Substitutions in a minibinder against a death-on-curing family toxin

The starting design is a 63-residue helical minibinder that lays its first helix across a largely helical surface of its target, a bacterial death-on-curing family toxin from a type II toxin-antitoxin system. All structures and binding effects described here are computed, and only experiments could confirm them.

Target sequence: MSEPRWLTIRDVEGMHGEQLVRFGGPPGVRDKGLLESALKRPENKRAYQGSDLPGLAAAYAFGICQNHPFVDGNKRTGFAAMMAFLRLNGVRFSPPSEQATAIMLDLAAGLVSEEGLARWIRDNWPHPG

Starting binder sequence: MSEYEKEPLEIYVTLFFFFASLYKVTGDKKDFADALYYYKQVKEITDGKDVELLEEMKKELGI

Folding the sequences together gives this model.
């Protein structure tokens, strides 16, 4: 069984920086330890719980949003990290734009659980073609 | 047009630059293909009208 390809801290910092440069918001990492913790959590879930790709992707988005490691852009960065992780691992995840926007807002408001986010990913899983 | 389309734009631009930067390091055709996918999503969302952004993205990917 192949190991998932993991996002690095540099990957996520790069995504965050790009978003702030283009779309505005105060830049910066509020707490790098919280960022490191958020990125380690999916690796730990795989090692100790055997979580599948939707569960690991949800852990990225939820962990970044809840740990709030950046000054601004945590929800967009979390969602981008989730989507990047899936594609790095061969999943052509392409949810409808309106659903993506809605779930991102719900995640930032604390209205969706990590398990709920994983379920949403499974509900929008690309079909084998 | 709904405001929901603006947030996917920001995410797709972010993902474009992520895979384009990765391609520069790896040379992996898969990373190029992922970057190209997000370029096309951005082009579709903007209806090709954000010429400055689209040209920057093409330059970044070498197309």
């Amino acid at each position: 069984m192949s190991e998932p390809r993991w996002l690095t801290i540099r990957d996520v910092e790069g995504m965050h920086g790009e978003q702030l440069v283009r779309f505005g918001g105060p830049p910066g990492v509020r707490d790098k330890g919280l960022l490191e913790s958020a990125l380690k959590r999916p690796e730990n879930k795989r090692a100790y719980q055997g979580s599948d790709l939707p569960g690991l992707a949800a852990a990225y988005a939820f962990g970044i949003c809840q740990n709030h490691p950046f000054v601004d852009g945590n929800k967009r960065t979390g969602f981008a990290a989730m989507m990047a992780f899936l594609r790095l691992n061969g999943v052509r995840f392409s949810p409808p734009s309106e659903q993506a926007t809605a779930i991102m807002l719900d995640l930032a408001a604390g209205l969706v659980s990590e398990e709920g986010l994983a379920r949403w990913i499974r509900d929008n899983w690309p079909h084998p073609g | 047009m709904s405001e929901y389309e603006k947030e996917p734009l920001e995410i797709y631009v972010t993902l474009f630059f992520f895979f384009a930067s990765l391609y520069k390091v790896t040379g992996d055709k898969k990373d190029f293909a992922d970057a190209l996918y997000y370029y096309k999503q951005v082009k579709e969302i903007t209806d090709g009208k954000d010429v400055e952004l689209l040209e920057e993205m093409k330059k970044e990917l070498g197309i």

In the binder's first helix, Ile11, Leu15, Phe18 and Phe19 cover a nonpolar patch that includes target Met15, Phe79, Ala80, Met83, Ala84, Leu88 and Met104. Target arginines border this patch. Binder Glu10 pairs with target Arg76, binder Lys30, Asp34, Tyr37 and Tyr38 in the second helix gather around target Arg87, and binder Glu56 in the third helix pairs with target Arg22. Each step alters the running best binder, initially the starting design, and substitutions are carried forward only where stated.

Versus the running best, I11G with F19I is predicted to bind far worse. Binder Ile11 lies against target Phe79, Ala80 and Met104, and binder Phe19 against target Ala84, Arg87 and Leu88. The variant cannot be placed reliably on the target. Loss of buried nonpolar surface is a likely cause, though the two substitutions cannot be separated.

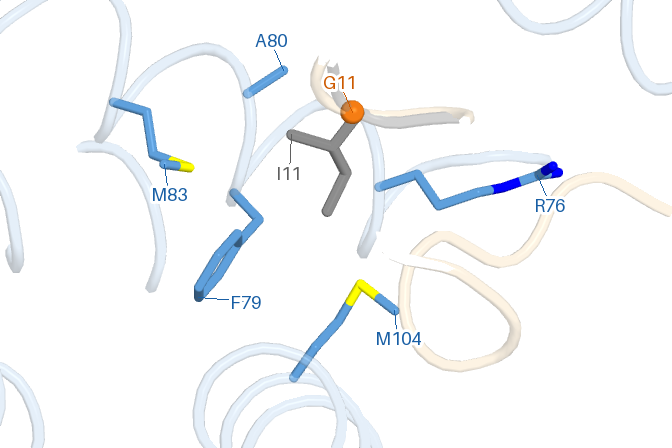
I11G is overlaid on the earlier pose near target Phe79, Ala80 and Met104, with the old side chain gray, the new residue orange and target residues blue. Dashes in these pictures mark polar contacts in a single prediction; the text follows the consensus of the predictions, so the two can differ.

The computed annotation for F19Q with Y37D is strongly affinity-reducing. Binder Tyr37 rests on target Arg87 and hydrogen-bonds to target Ser94, while binder Phe19 also touches that arginine. No dependable pose emerges without these rings. Smaller polar side chains probably cover this surface poorly, even when one offers a complementary charge.

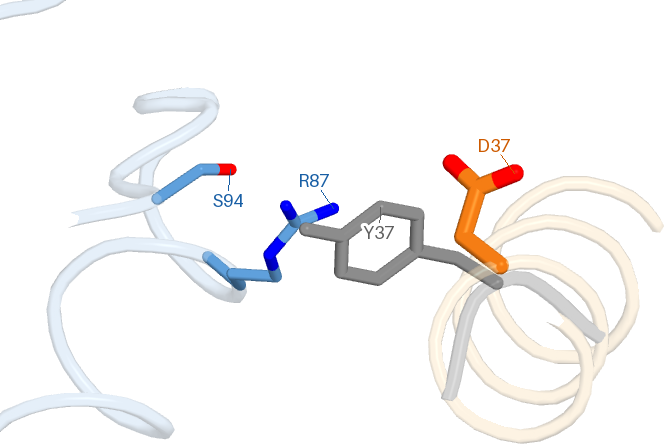
Y37D is overlaid on the earlier pose beside target Arg87 and Ser94.

As a result of T14S and K30Y, predicted affinity holds about level. Binder Ser14 keeps the threonine's contacts with target Met15 and Gln19 and adds a hydrogen bond to the latter. Binder Tyr30 gives up the lysine's hydrogen bond to the backbone of target Arg87 and only grazes target Arg92. The gains and losses may cancel, or each may be small.

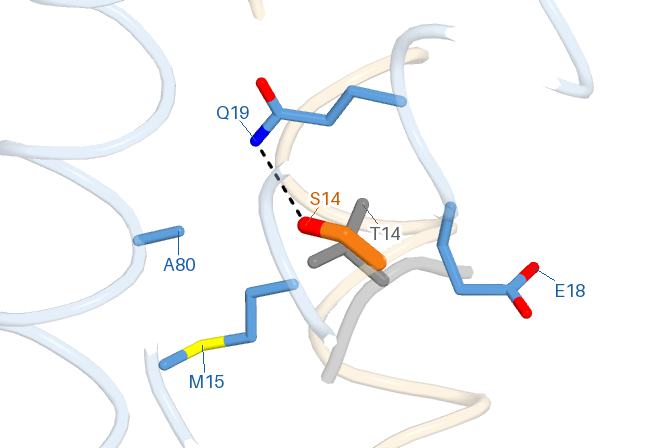
T14S is shown with target Met15, Glu18, Gln19 and Ala80.

F18M makes modelled binding far weaker. The ring of binder Phe18 spans target Asp11, Met15, Ala84 and Leu88, whereas the methionine variant has no trustworthy placement. Since methionine is also nonpolar, this lone substitution suggests that the site needs the breadth and rigidity of a ring.

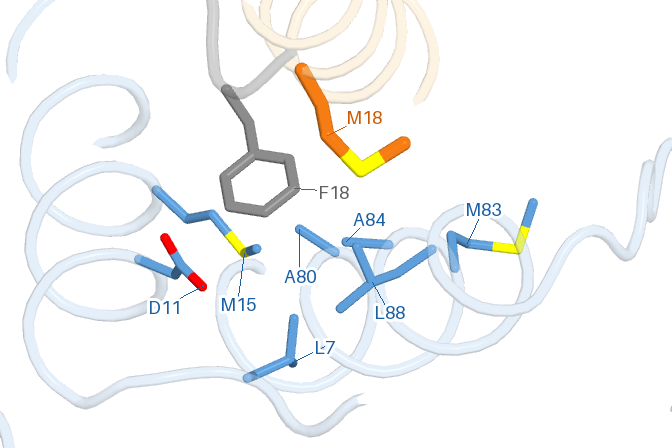
F18M is shown among target Asp11, Met15, Ala84 and Leu88.

It seems from the prediction that L15I with Y37R, when placed in the running best, is highly unfavorable to binding. Binder Leu15 fits against target Ala80, Met83 and Ala84, and binder Tyr37 against target Arg87, but the variant's pose is uncertain. Isoleucine branches nearer the backbone and may fit badly, and the new arginine may repel the target's.

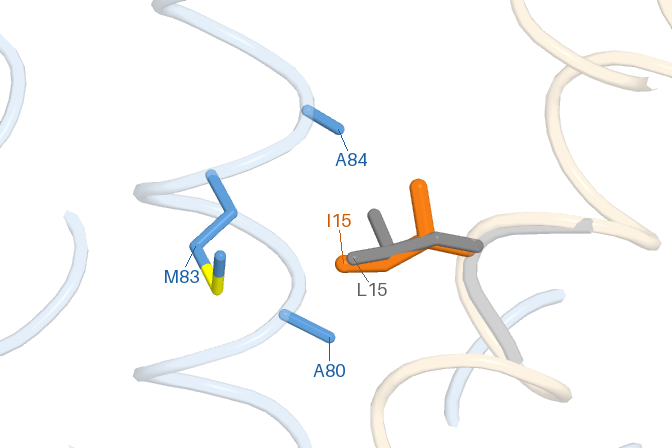
L15I is overlaid on the earlier pose against target Ala80, Met83 and Ala84.

The E10D variant is predicted to bind the target far worse. Binder Glu10 lies against target Phe23 and forms a salt bridge with target Arg76, and no reliable pose is found with aspartate. The charge is unchanged and the side chain is one methylene shorter, which suggests that reach matters.

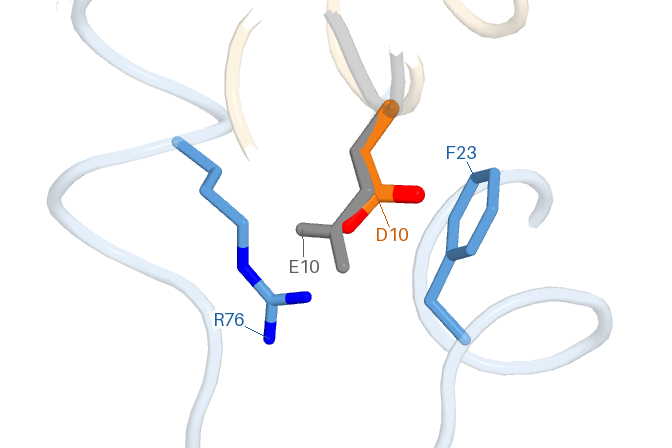
E10D is overlaid on the earlier pose beside target Phe23 and Arg76.

Versus the running best, F17R is expected to bind about equally well. Binder Phe17 leans on target Glu18 and Arg22. The arginine forms a salt bridge with target Glu18, but the bridge from binder Glu56 to target Arg22 disappears, so one ion pair may simply replace another.

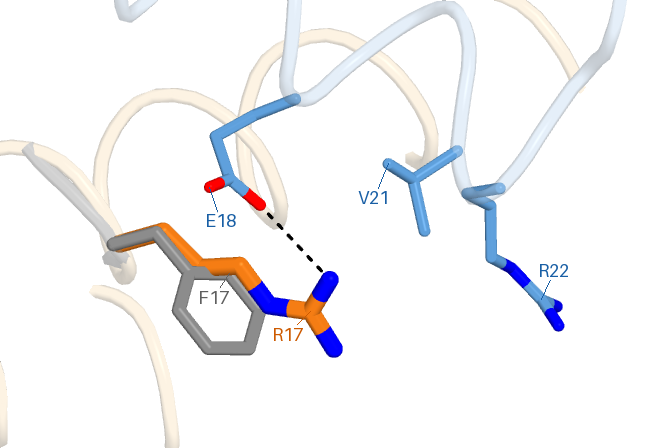
F17R is shown with target Glu18, Val21 and Arg22.

The computed annotation for F17L with E56R is roughly affinity-neutral. Binder Leu17 still touches target Glu18 but leaves target Arg22, and binder Arg56 puts a positive charge near that arginine in place of a salt bridge. Neither the ring nor this ion pair appears essential.

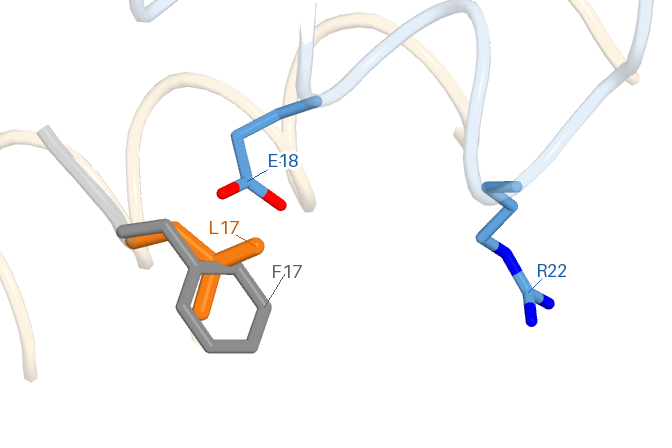
F17L is shown with target Glu18 and Arg22.

As a result of F17G and S21N, predicted affinity increases, and both are carried forward. Binder Gly17 loses the ring's contacts with target Glu18 and Arg22, and binder position 21 has no lasting contact before or after. Target Arg22 now meets binder Val13 and forms a salt bridge with binder Glu60. Removing the ring may free the arginine to find these partners, although a contribution from S21N cannot be excluded.

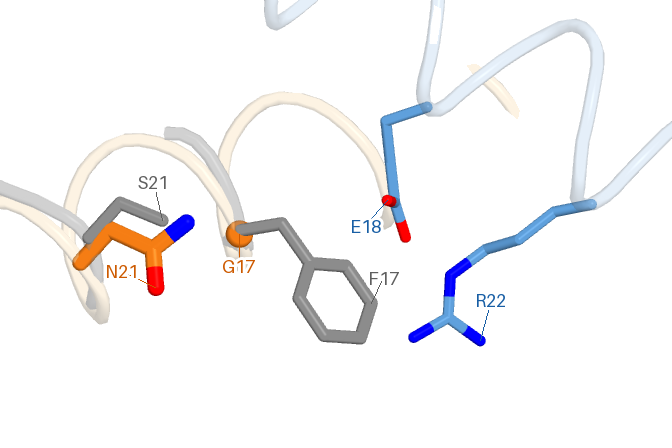
F17G and S21N are shown with target Glu18 and Arg22.

K30Q with D34Q makes modelled binding far weaker. Binder Lys30 hydrogen-bonds to the backbone of target Arg87, and binder Asp34 forms a salt bridge with its side chain. The variant has no convincing pose. Neutral glutamines presumably cannot reproduce this grip, though either substitution could be mainly responsible.

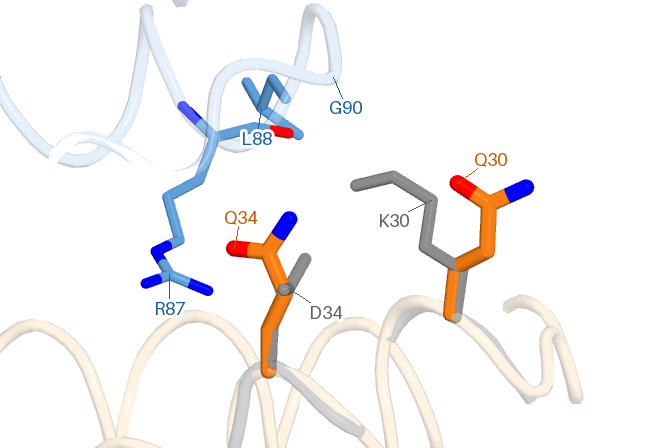
K30Q and D34Q are overlaid on the earlier pose near target Arg87, Leu88 and Gly90.

Placed in the running best, T14I seems favorable to predicted binding, and it is carried forward. Binder Ile14 retains the contacts with target Met15 and Gln19 and also reaches target Ala80. Replacing a hydroxyl with an ethyl group plausibly suits this largely nonpolar spot. Nearby contacts shift as well: binder Tyr4 and Glu7 meet target Thr101, while binder Ile11 leaves target Phe79 and Ala80.

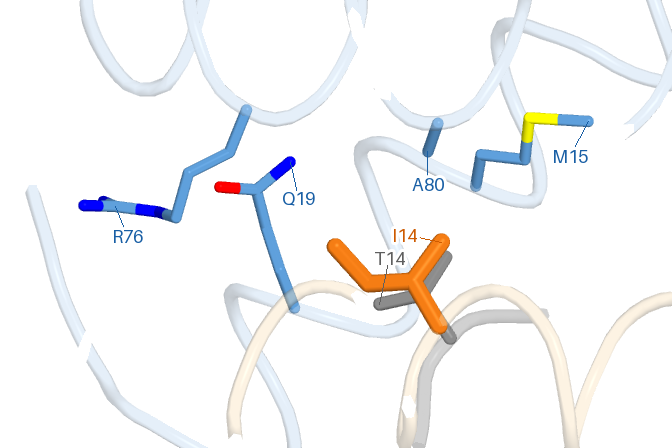
T14I is shown with target Met15, Gln19, Arg76 and Ala80.

The variant with I11L and V13T is predicted to bind the target better and becomes the running best. Binder Ile11 touches target Arg76 and Met104 at this stage, whereas leucine sits on target Phe79, Ala80 and Met104. Binder Thr13 keeps the valine's contacts with target Arg22 and Phe23, and binder Tyr4 and Glu7 gain contact with target Leu105. A better fit of leucine to the nonpolar patch is plausible, but neither substitution is tested alone.

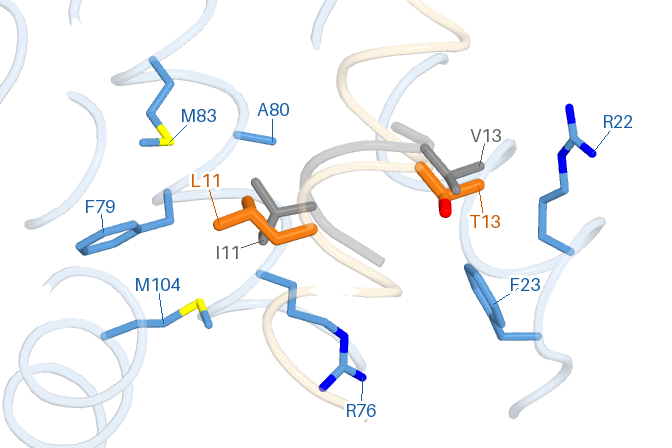
I11L and V13T are shown with target Arg22, Phe23, Phe79, Ala80 and Met104.

Versus the running best, P8M with E10D is computed to bind far worse. Binder Met8 adds target Ser97 and Ala100 to the proline's contact with target Thr101, and binder Asp10 keeps the glutamate's partners. However, binder Glu3, Tyr4 and Leu11 lose target Leu105, Ala102 and Met104, respectively, which suggests that the start of the helix sits less closely.

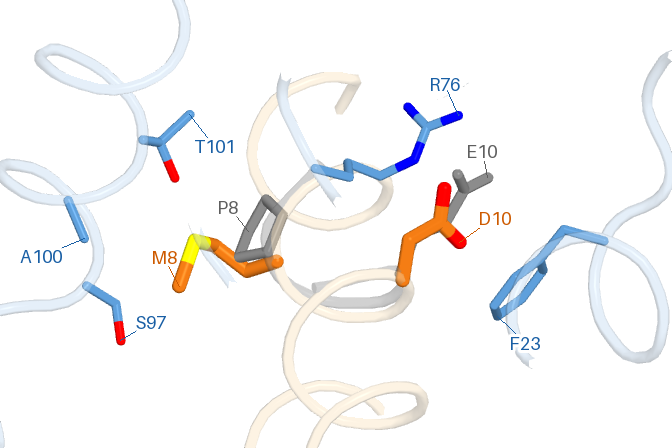
P8M and E10D are shown with target Phe23, Arg76, Ser97, Ala100 and Thr101.

The computed annotation for E10D alone is strongly affinity-reducing. Binder Asp10 still touches target Phe23 and pairs with target Arg76, so its own contacts do not explain the drop. Binder Glu3 loses target Leu105, and binder Glu60 loses its bridge to target Arg22. The binder may have to shift for the shorter side chain to reach.

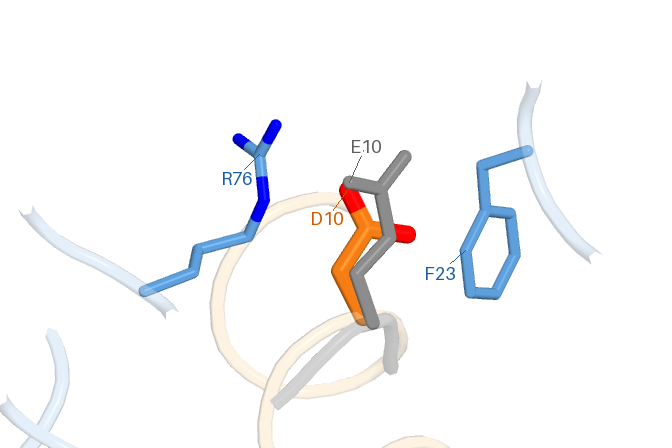
E10D is shown with target Phe23 and Arg76.

As a result of E5D and P8M, predicted affinity decreases. Binder position 5 makes no persistent contact with either side chain. Binder Met8 again spreads over target Ser97, Ala100 and Thr101, while binder Glu3, Tyr4 and Leu11 lose contacts, possibly because the longer side chain props the helix away.

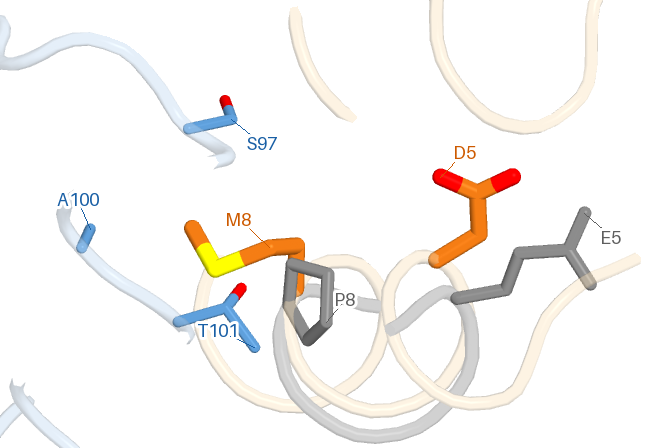
P8M and E5D are shown with target Ser97, Ala100 and Thr101.

T13V with G17K makes modelled binding far weaker. Binder Val13 has the same partners as the threonine. Where binder Gly17 only brushes target Glu18, lysine rests on it and brings a positive charge near target Arg22. Arginine at this position earlier matched phenylalanine, so repulsion alone is a doubtful explanation, and restored bulk or the loss of binder Thr13 may contribute.

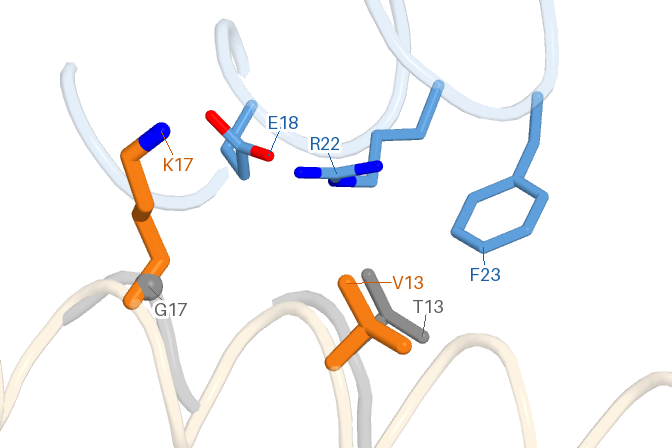
T13V and G17K are shown with target Glu18, Arg22 and Phe23.

It seems that Y37F with Q41L, when placed in the running best, is largely inconsequential for predicted binding. Binder Phe37 stays on target Arg87 but loses target Ser94, and binder position 41 has no stable contact in either form. The tyrosine's hydrogen bond is already absent in the running best, so the ring is probably the useful part.

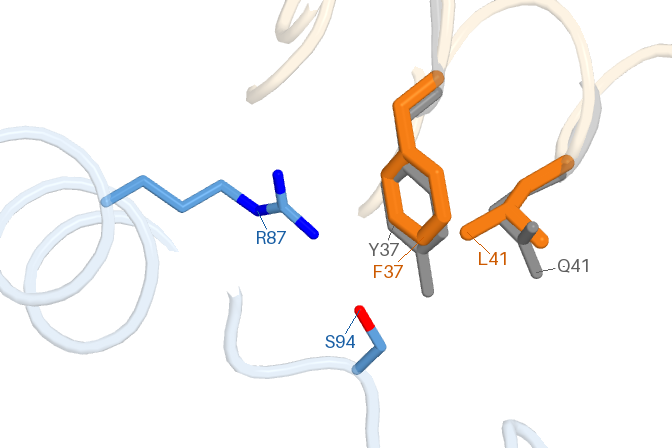
Y37F and Q41L are shown with target Arg87 and Ser94.

The P8M variant is predicted to bind the target worse. Methionine again adds target Ser97 and Ala100, but binder Glu3 and Tyr4 both leave target Leu105, and the tyrosine also leaves target Ala102. This isolates the cost of P8M and suggests that its new contacts are worth less than those its neighbors lose.

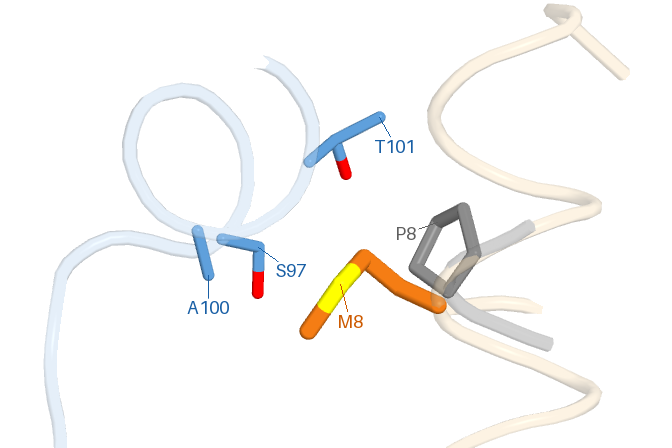
P8M is shown with target Ser97, Ala100 and Thr101.

Versus the running best, E5D with E10D is expected to bind far worse. Binder Asp5 has no regular partner on the target, and binder Asp10 retains target Phe23 and Arg76, while binder Glu3 and Tyr4 again lose contacts. The large effect of E10D alone is enough to account for this outcome.

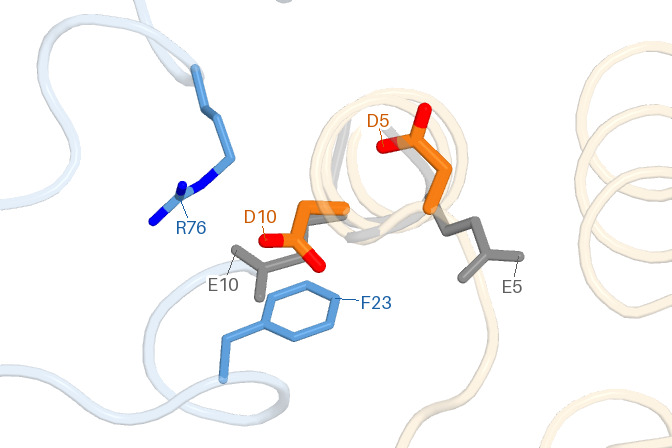
E10D and E5D are shown with target Phe23 and Arg76.

The best design overall carries I11L, V13T, T14I, F17G and S21N. It is predicted to bind far better than the starting design, and its interface is modelled with confidence.

Final binder sequence: MSEYEKEPLELYTILFGFFANLYKVTGDKKDFADALYYYKQVKEITDGKDVELLEEMKKELGI

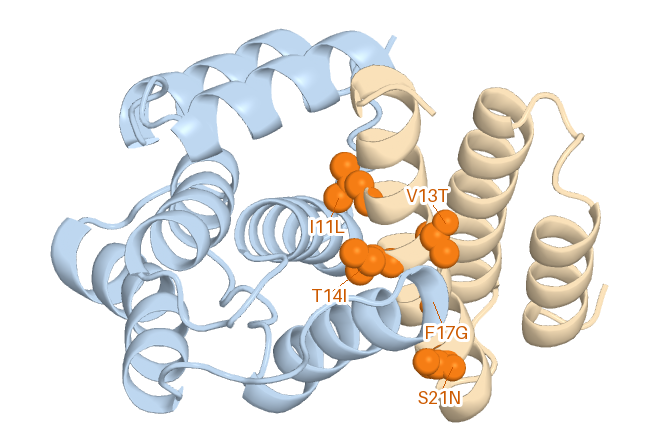
The final complex is shown with the target pale blue, the binder pale orange and the side chains that differ from the start as orange spheres.

The predictions favor a binder helix with a closely fitted nonpolar face: binder Leu11 on target Phe79, Ala80 and Met104, binder Ile14 on target Met15 and Gln19, and binder Leu15, Phe18 and Phe19 around target Ala84. Single substitutions support isoleucine at position 14 and the ring at position 18, while the evidence for the others comes from pairs. At the border, the predictions favor the full length of binder Glu10 against target Arg76, with binder Lys30, Asp34 and an aromatic residue at position 37 around target Arg87.

They also favor compact binder residues in two places: Pro8 against target Thr101, and Gly17, introduced together with Asn21, near target Glu18 and Arg22. The changes they disfavor are aspartate at binder position 10, methionine at 8 or 18 and, on paired evidence, stripping the nonpolar face, neutralizing the partners of target Arg87, or combining lysine at 17 with valine at 13.